User: I have two sequences, and I'd like to learn what makes a binder better here. The target is LAMTOR4 (late endosomal/lysosomal adaptor and MAPK and MTOR activator 4) from Chironomini, possibly one domain of it.
Target: MNIFNAISSNLLGHLVVTSDGAVLASSGDLENDEKTSDILYKLINIASSLDPSVFQKNSLQRLTIAYDDFCYVVCFSNRKFYIAKKKILK
Starting antibody Fv, heavy then light chain: VH: QVQLKESGPGLVAPSQSLSITCTVSGLSISKYRFNWVRQPPGKGLEWLGMIYRSGYVDYNSTLKSRLSISKDNSKSQIFLKMNSLQTIDDARYYCVRGGEEGIALAYWGQGTLVTVSA VL: QAVVTQESALTTSPGETVTLTCRSSTGAVTQFHFPNWVQEKPDHLFTGLIGATDNRAPGVPARFSGSLIGDKAALTITGAQTEDEAIYFCALRPFGDWVFGGGTKLTVL

Predicted complex (target, then binder):
Amino acid sequence: MNIFNAISSNLLGHLVVTSDGAVLASSGDLENDEKTSDILYKLINIASSLDPSVFQKNSLQRLTIAYDDFCYVVCFSNRKFYIAKKKILK
Amino acid sequence: QVQLKESGPGLVAPSQSLSITCTVSGLSISKYRFNWVRQPPGKGLEWLGMIYRSGYVDYNSTLKSRLSISKDNSKSQIFLKMNSLQTIDDARYYCVRGGEEGIALAYWGQGTLVTVSA
Amino acid sequence: QAVVTQESALTTSPGETVTLTCRSSTGAVTQFHFPNWVQEKPDHLFTGLIGATDNRAPGVPARFSGSLIGDKAALTITGAQTEDEAIYFCALRPFGDWVFGGGTKLTVL
């Protein structure tokens, strides 16, 4: 399932990143943006420490970081991070 | 044939700076990520940092004030600089190329020994 | 700061299955700690074996496998061979830094 196809009309940029930080694909506002991928990667690491029992029973589905006009959505699947920068419509 | 070769000063006086060069042959370094890792004598491994393809660097958080990692794609070289060396910095220093699909520490150079003489 | 803990030494015999473990002081090891396994052989010969918990590096024999077992990362050697005698390090990334365990010395007799 590709989160970028279902919501592409609001998509400002995307990253596909290996679990160790390599950018495999990118577009738009996030074109080759290794700094943003590294920061979001670290946030996922920290978030995985909130409740270890949650990760044993349930997988993390997504992390969303919302600002006034846009958000980052981060999903992890098949050893890759899928990152979208999306416009927030009001 | 891909090779990673570290070259450093061998001996460094206390309080001086360390510079190590990793020379890479057999591939374009612009396409890969590289790590620096060190091993003090008789001890375990310590990660120093990683340089991304773009030149963005992620430093070990406890050492970052003393470290600088950079590269020159045209010379196929990755550089480690470390300031204010003390005897606790004695180690073999390794250049490590990242692999594919989460294999972060895949391919290692032979390392170069650095001794801080008192 | 995170401390990563491994068995200091293990002994096995050719043909036996042995499992090395990797624990974090930060809590249970998950896929988001990105367990990696590295082999050190004499004269400072380091080779990456496993990354992202269970992904085997190219050229690494199939007898090496990675997993999560309970709250630990694990490296399993199914049918150990004498050339597998080495020191095995795990590396985890609990807070954005890579942290190595102390290494497990595996003896194959």
Where does the antibody sit?

Reply: Residues are numbered sequentially along each chain. The modelled site centres on a target helix carrying Glu34, Lys35, Asp38, Tyr41, Lys42 and Asn45, beside a loop from Ser19 to Val23 and strand residues Phe76 and Phe81. The second heavy-chain loop, CDR-H2, faces Glu34 and Asp38 with Tyr52, Arg53, Ser54, Tyr56 and Asp58. Heavy-chain Arg33 reaches target Asp20. Light-chain Phe32 and Phe34, in CDR-L1, cover the Phe76 and Phe81 side, and light-chain Arg93, in CDR-L3, meets Asp38 and Tyr41. Structures and outcomes alike are computed: each effect is called from a structure prediction model's confidence in the interface, with nothing measured in a lab.

User: Take two neighbours in CDR-H3 first: heavy-chain p.Ile103Pro with p.Ala104Gly. What happens?

Reply: This variant comes out ahead in the prediction and becomes the baseline. Residue 103 lies only near target Asp20 before and after. Residue 104 changes more: its backbone now hydrogen-bonds to Asp20, and heavy-chain Glu101 settles against target Leu24. Heavy-chain Arg33 loses its salt bridge with Asp20, so the gain may come from the new backbone bond outweighing that loss. The two replacements aren't separated.

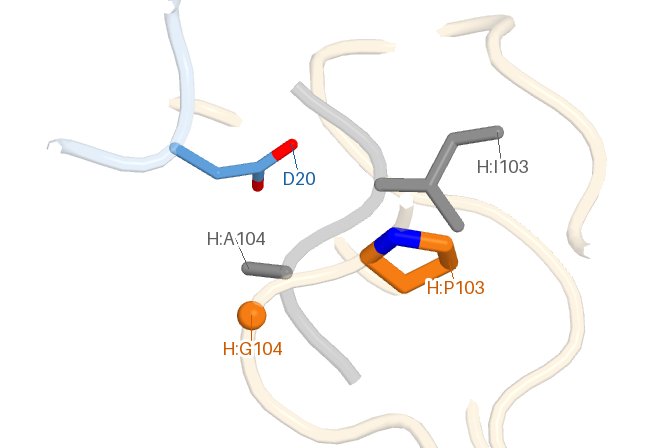
Heavy-chain p.Ile103Pro and p.Ala104Gly beside target Asp20, with old side chains gray, new ones orange and the target blue. Here and below, any dashes link polar atoms that lie close in one sampled model; some don't hold up in repeat predictions, and the text doesn't count them.

User: What about heavy-chain p.Ser54Asn in CDR-H2 together with light-chain p.Phe34Leu in CDR-L1?

Reply: The pair is predicted to bind more weakly, so the baseline stays. Ser54 hydrogen-bonds to target Glu34 through both side chain and backbone. Asn54 keeps the backbone bond, but its side chain turns to the backbone of target Asn32. Light-chain Leu34 still touches Ser19 and Tyr41 but no longer Phe81, perhaps because it is smaller and not aromatic. Either change could contribute.

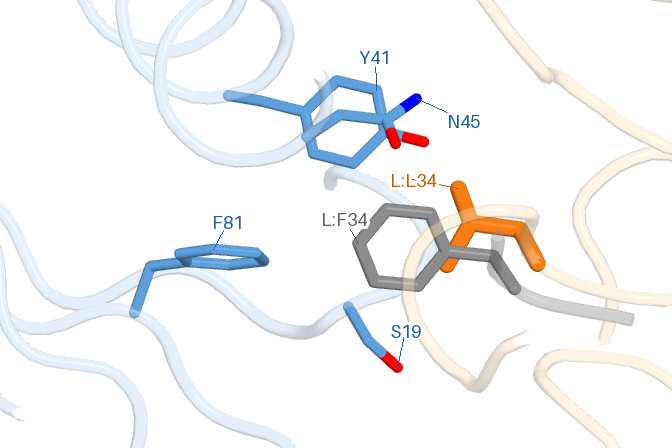
Light-chain p.Phe34Leu near target Ser19, Tyr41, Asn45 and Phe81.

User: Now heavy-chain p.Asp58Glu, which keeps the charge, with light-chain p.Arg93Asn, which removes one?

Reply: Computed binding goes down by a large margin, and the baseline is kept. Asp58 forms a salt bridge with target Lys42 while sitting uncomfortably close to the like-charged Asp38; light-chain Arg93 lies against target Tyr41. The model doesn't place this variant reliably, so its contacts can't explain the drop or divide the blame.

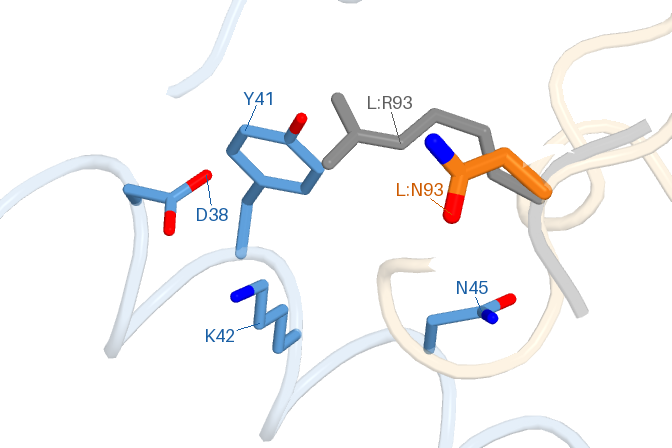
Light-chain p.Arg93Asn near target Asp38, Tyr41, Lys42 and Asn45.

User: How do two CDR-H2 replacements fare, heavy-chain p.Tyr52Ile and p.Ser54Tyr?

Reply: They come out behind in the prediction; the baseline holds. Tyr52 rests on target Glu34 and Asp38 and hydrogen-bonds to Asp38. Ile52 touches only Glu34, and as a purely hydrocarbon side chain it cannot replace that bond. Tyr54 gains contact with target Asn32, but heavy-chain Arg53 loses its salt bridge with Glu34. The shared loss can't be assigned to one position.

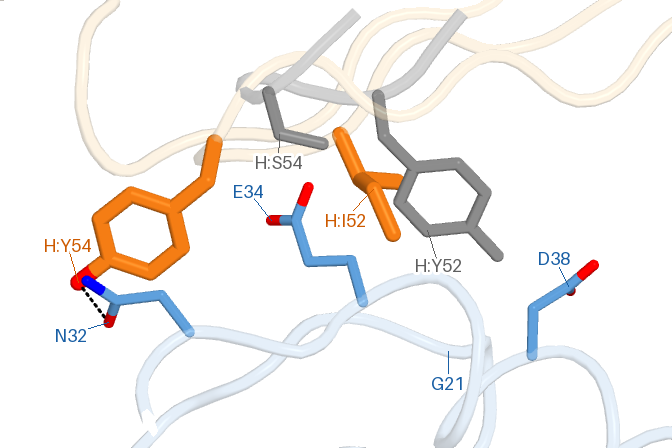
Heavy-chain p.Tyr52Ile and p.Ser54Tyr near target Gly21, Asn32, Glu34 and Asp38.

User: Would a polar ring do at the same place? Say heavy-chain p.Tyr52His, with light-chain p.Phe95Leu in CDR-L3.

Reply: The predicted effect is negative, and the baseline is unchanged. His52 still lies against target Glu34 but loses both the packing and the hydrogen bond at Asp38, possibly because it is shorter than tyrosine. Light-chain residue 95 is a marginal neighbour of target Ile46 either way. Heavy-chain Glu101 also leaves Leu24.

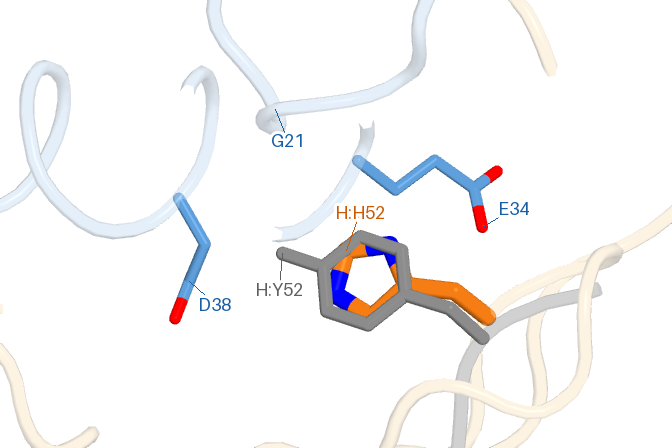
Heavy-chain p.Tyr52His near target Gly21, Glu34 and Asp38.

User: And a double proline in CDR-H3, heavy-chain p.Glu100Pro with p.Glu101Pro?

Reply: Predicted binding is essentially level with the baseline, which is therefore retained. Pro100 gains packing on target Ala22, while Pro101 gives up the contact Glu101 had with target Leu24. One small nonpolar contact may simply be traded for another, which would suggest that neither glutamate is essential in this setting.

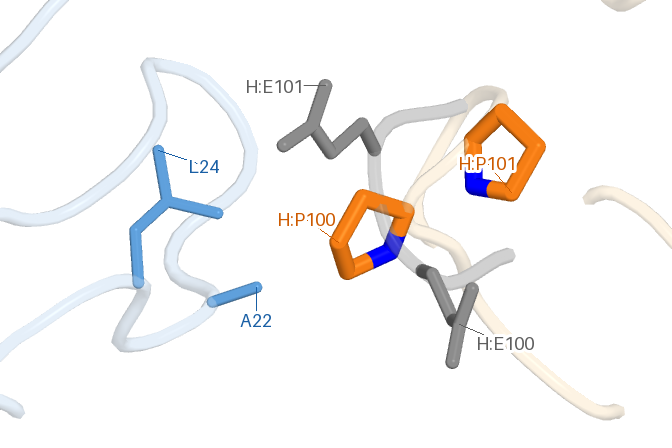
Heavy-chain p.Glu100Pro and p.Glu101Pro near target Ala22 and Leu24.

User: Next, heavy-chain p.Tyr52Leu with light-chain p.Asn55Lys in CDR-L2?

Reply: This variant is expected to be a much weaker binder, and the baseline stands. Leucine has no group to replace Tyr52's hydrogen bond to target Asp38, which may be part of the problem. Light-chain Asn55 is only near target Asp20 to begin with. No dependable pose emerges for the variant, so the size of the fall remains unexplained.

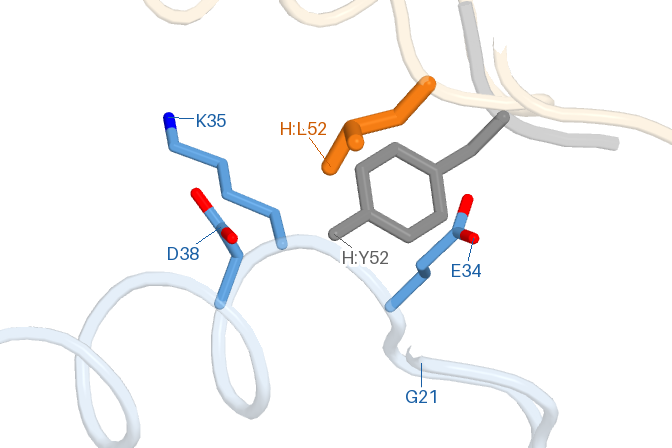
Heavy-chain p.Tyr52Leu near target Gly21, Glu34, Lys35 and Asp38.

User: What if heavy-chain p.Glu101Tyr adds a ring in CDR-H3 while light-chain p.Phe32Leu removes one in CDR-L1?

Reply: Computed binding goes down, and the baseline remains. Tyr101 keeps target Leu24 and adds Thr18. Light-chain Leu32 keeps its backbone bond to Asn45 and its packing on Phe76 and Phe81 but drops Ser48, in line with its smaller size. The contact changes are modest, and they don't settle which replacement hurts.

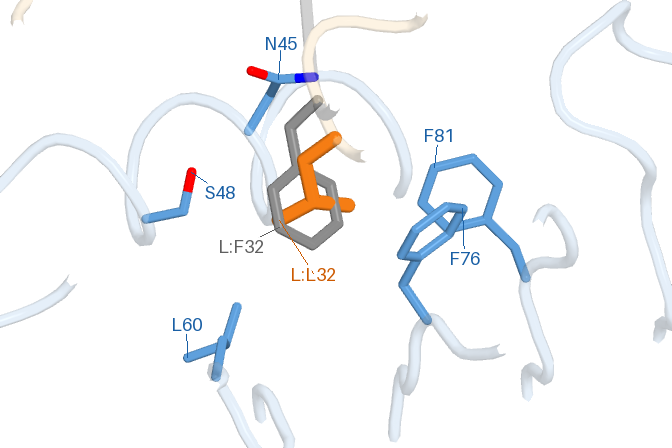
Light-chain p.Phe32Leu near target Asn45, Ser48, Leu60, Phe76 and Phe81.

User: Heavy-chain p.Tyr56Phe removes just a hydroxyl from CDR-H2. How does it do alongside light-chain p.Gly96Lys in CDR-L3?

Reply: It falls far behind in the prediction, leaving the baseline in place. Tyr56 packs on target Lys35 and Asp38 and hydrogen-bonds to Asp38; phenylalanine cannot make that bond. Lys96 brings bulk and charge near target Lys42. Both are plausible faults, but the variant's pose is too uncertain to choose between them.

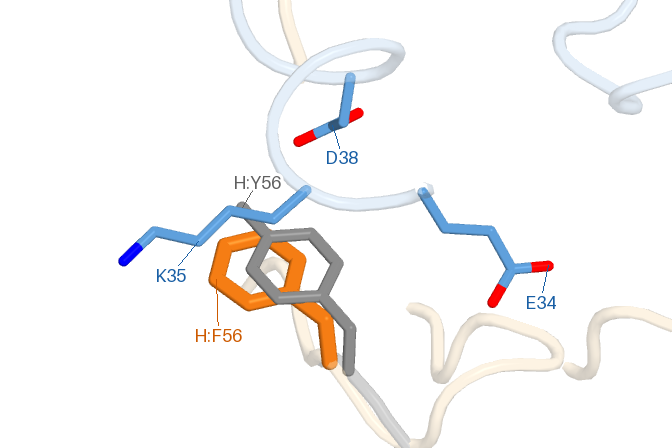
Heavy-chain p.Tyr56Phe, laid onto the earlier design's pose, near target Glu34, Lys35 and Asp38.

User: Now both CDR-L1 aromatics at once: light-chain p.Phe32Leu with p.Phe34Ala?

Reply: Together they are predicted to bind more tightly, and this variant becomes the baseline. Leu32 still covers target Phe76 and Phe81, while its backbone bond moves from Asn45 to Tyr41. Ala34 gives up Tyr41 and Phe81 but touches Ser19 and Asp20. Light-chain Asn36 now bonds to Asp20, and Arg93 to the backbone of Ser19. The smaller side chains may allow this closer polar fit, though only the pair is tested.

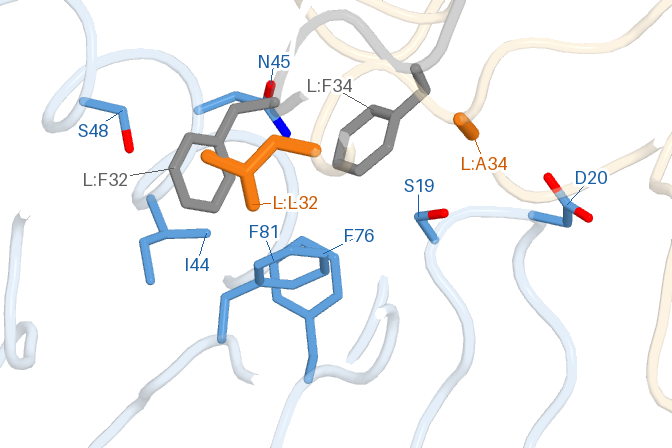
Light-chain p.Phe32Leu and p.Phe34Ala near target Ser19, Asp20, Ile44, Asn45, Ser48, Phe76 and Phe81.

User: On that baseline, what do heavy-chain p.Tyr56Arg and light-chain p.Arg93Tyr do?

Reply: The predicted effect is strongly negative, so the baseline is not replaced. Light-chain Arg93 now has a salt bridge with target Asp38 and a side-chain bond to Ser19's backbone; tyrosine carries no positive charge to keep that salt bridge. Tyr56 also leaves its place over Lys35 and Asp38. With no trustworthy pose, the contributions stay unresolved.

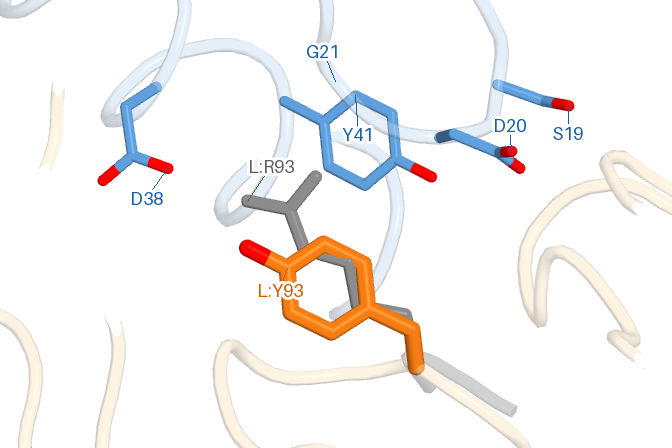
Light-chain p.Arg93Tyr near target Ser19, Asp20, Gly21, Asp38 and Tyr41.

User: Suppose both arginines become greasy: heavy-chain p.Arg33Ile in CDR-H1 and light-chain p.Arg93Leu?

Reply: This is expected to be a far weaker binder, and the baseline persists. Heavy-chain Ile33 loses the hydrogen bond to Asp20's backbone and keeps only Gly21. Light-chain Leu93 retains Tyr41 but loses Ser19 and the salt bridge with Asp38. Trading two charged side chains for hydrocarbons beside acidic residues probably explains much of this, without ranking the two.

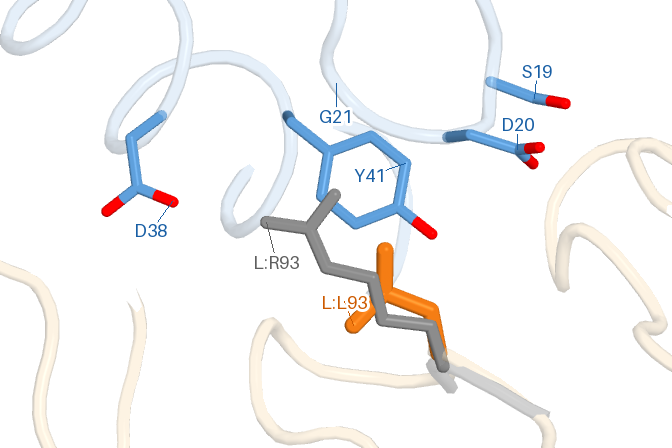
Light-chain p.Arg93Leu near target Ser19, Asp20, Gly21, Asp38 and Tyr41.

User: Could a positive charge help at heavy-chain p.Ser54Arg, next to Glu34, with light-chain p.Gly96Lys?

Reply: The variant lands far behind in the prediction; the baseline is untouched. Arg54 packs on target Asn32 and Glu34 and keeps the backbone bond, yet loses serine's side-chain bond and gains no salt bridge. Lys96 packs on the like-charged Lys42, and light-chain Arg93 loses Ser19. Charge repulsion at Lys42 may contribute.

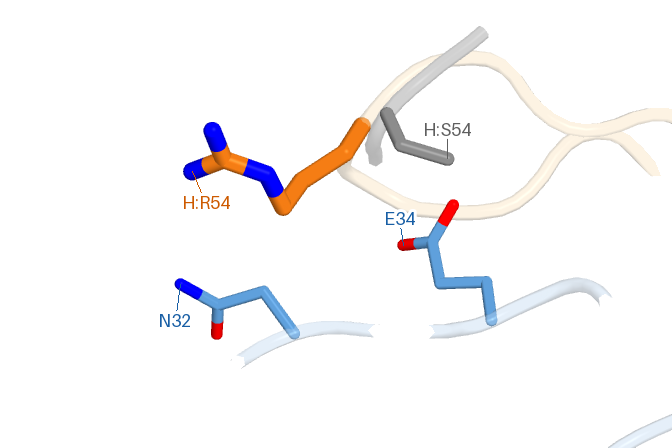
Heavy-chain p.Ser54Arg near target Asn32 and Glu34.

User: What about heavy-chain p.Tyr56Val with light-chain p.Phe95Leu?

Reply: Computed binding drops, and the baseline carries on. Val56 touches target Lys35 but loses Asp38 entirely, as a small nonpolar side chain might. Light-chain Leu95 stays on Ile46 just as Phe95 does, so the visible loss is at position 56, though the pairing still prevents a firm verdict.

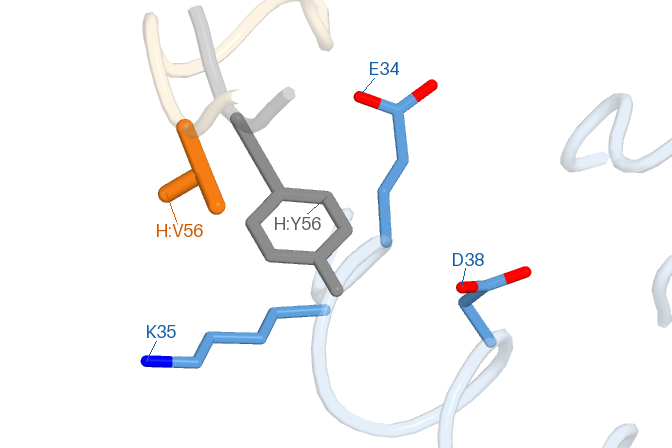
Heavy-chain p.Tyr56Val near target Glu34, Lys35 and Asp38.

User: Then heavy-chain p.Gly104Ala, restoring the starting residue, with light-chain p.Pro94Leu in CDR-L3?

Reply: It is predicted to be a stronger binder and takes over as the baseline. Ala104 keeps the backbone bond to target Asp20 and adds side-chain packing there, a small gain that its extra methyl could supply. Leu94 has only marginal contact, but neighbouring light-chain Phe95 now packs on Asn45. The credit is shared.

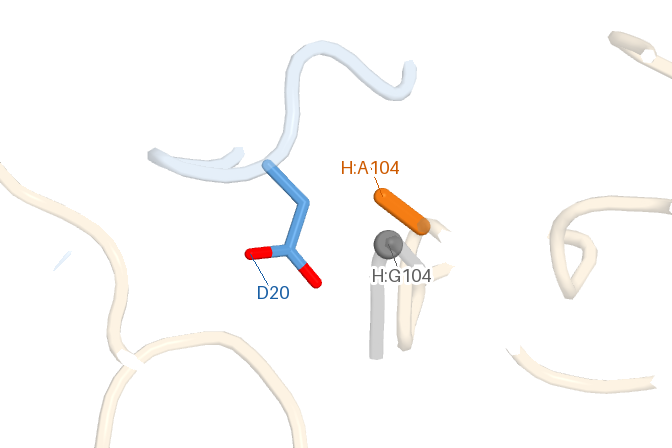
Heavy-chain p.Gly104Ala beside target Asp20.

User: Does an acid work at heavy-chain p.Tyr52Asp, combined with p.Pro103Ala?

Reply: No, the pair is predicted to bind more weakly, and the baseline stays put. Asp52 sits close to target Glu34 and Asp38, where like charges should repel. Arg33 gains salt bridges with both, but Ser54 loses its bonds to Glu34 and Tyr56 its bond to Asp38. Ala103 makes no lasting contact.

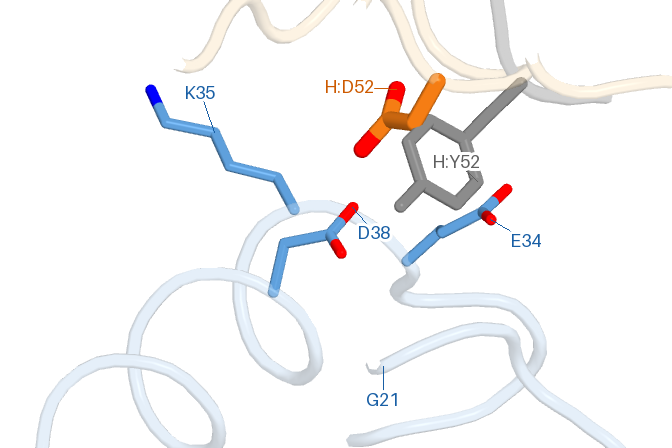
Heavy-chain p.Tyr52Asp near target Gly21, Glu34, Lys35 and Asp38.

User: And heavy-chain p.Tyr56Arg again, this time with light-chain p.Leu94Thr?

Reply: Once more the prediction is much worse, and the baseline survives. Arg56 does form a salt bridge with target Asp38 and still packs on Lys35, so its own contacts don't account for the fall. Elsewhere, Ser54 loses its side-chain bond to Glu34, and light-chain Leu32 its backbone bond to Tyr41. Residue 94 barely changes.

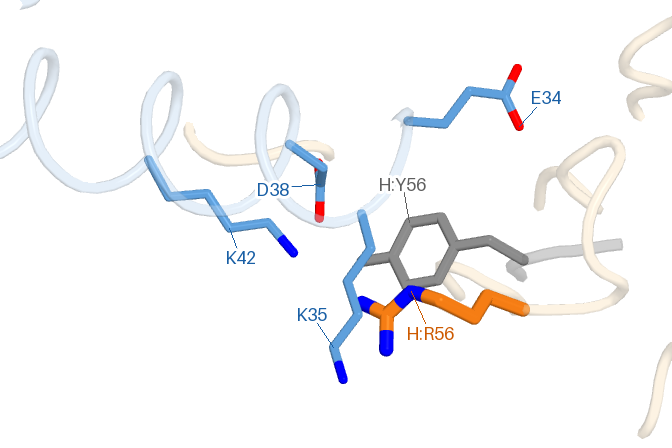
Heavy-chain p.Tyr56Arg near target Glu34, Lys35, Asp38 and Lys42.

User: Finally, heavy-chain p.Tyr52Glu with light-chain p.Gly96Asn?

Reply: This one also trails the baseline in the prediction. Glu52 packs on target Glu34, placing two negative charges together, a likely penalty. Light-chain Gln31 loses its bond to Arg79's backbone, and Asn96 gains nothing firm.

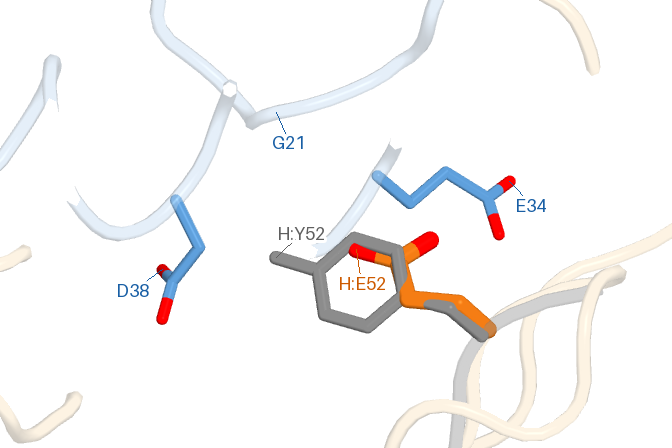
Heavy-chain p.Tyr52Glu near target Gly21, Glu34 and Asp38.

User: So which design is best overall?

Reply: The variant that brought in heavy-chain Ala104 and light-chain Leu94 is the best overall, with predicted binding far better than the start. It differs from the start at heavy-chain Pro103 and light-chain Leu32, Ala34 and Leu94; heavy-chain residue 104 is back to alanine.
Final design: VH: QVQLKESGPGLVAPSQSLSITCTVSGLSISKYRFNWVRQPPGKGLEWLGMIYRSGYVDYNSTLKSRLSISKDNSKSQIFLKMNSLQTIDDARYYCVRGGEEGPALAYWGQGTLVTVSA VL: QAVVTQESALTTSPGETVTLTCRSSTGAVTQLHAPNWVQEKPDHLFTGLIGATDNRAPGVPARFSGSLIGDKAALTITGAQTEDEAIYFCALRLFGDWVFGGGTKLTVL

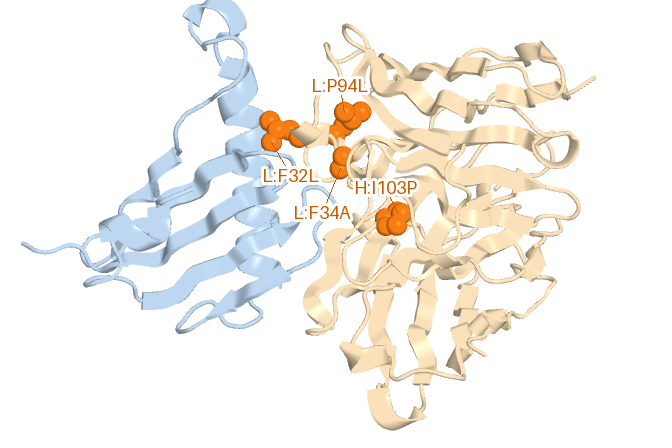
The whole final complex, target pale blue and binder pale orange, with side chains that differ from the start as orange spheres.

User: What does this target want from a binder?

Reply: The predictions favor a polar, well-fitted CDR-H2 over Glu34 and Asp38. Tyrosine is preferred at heavy-chain 52 and 56: every replacement tried there falls behind, always with a partner change. Acids at 52 add repulsion, and even a salt bridge from Arg56 doesn't rescue binding. Small Ser54 outperforms Asn, Tyr and Arg in the combinations tried.

Arginine looks valuable at heavy-chain 33 and light-chain 93, near Asp20 and Asp38, though 33 is tested only once, alongside 93. At heavy-chain 104, a small residue whose backbone can reach Asp20 suits the site.

In CDR-L1, Leu32 with Ala34 is favored as a pair; each position's leucine replacement, tried with a different partner, falls behind. Avoid lysine at light-chain 96, near Lys42, with the caution that both tests include another change.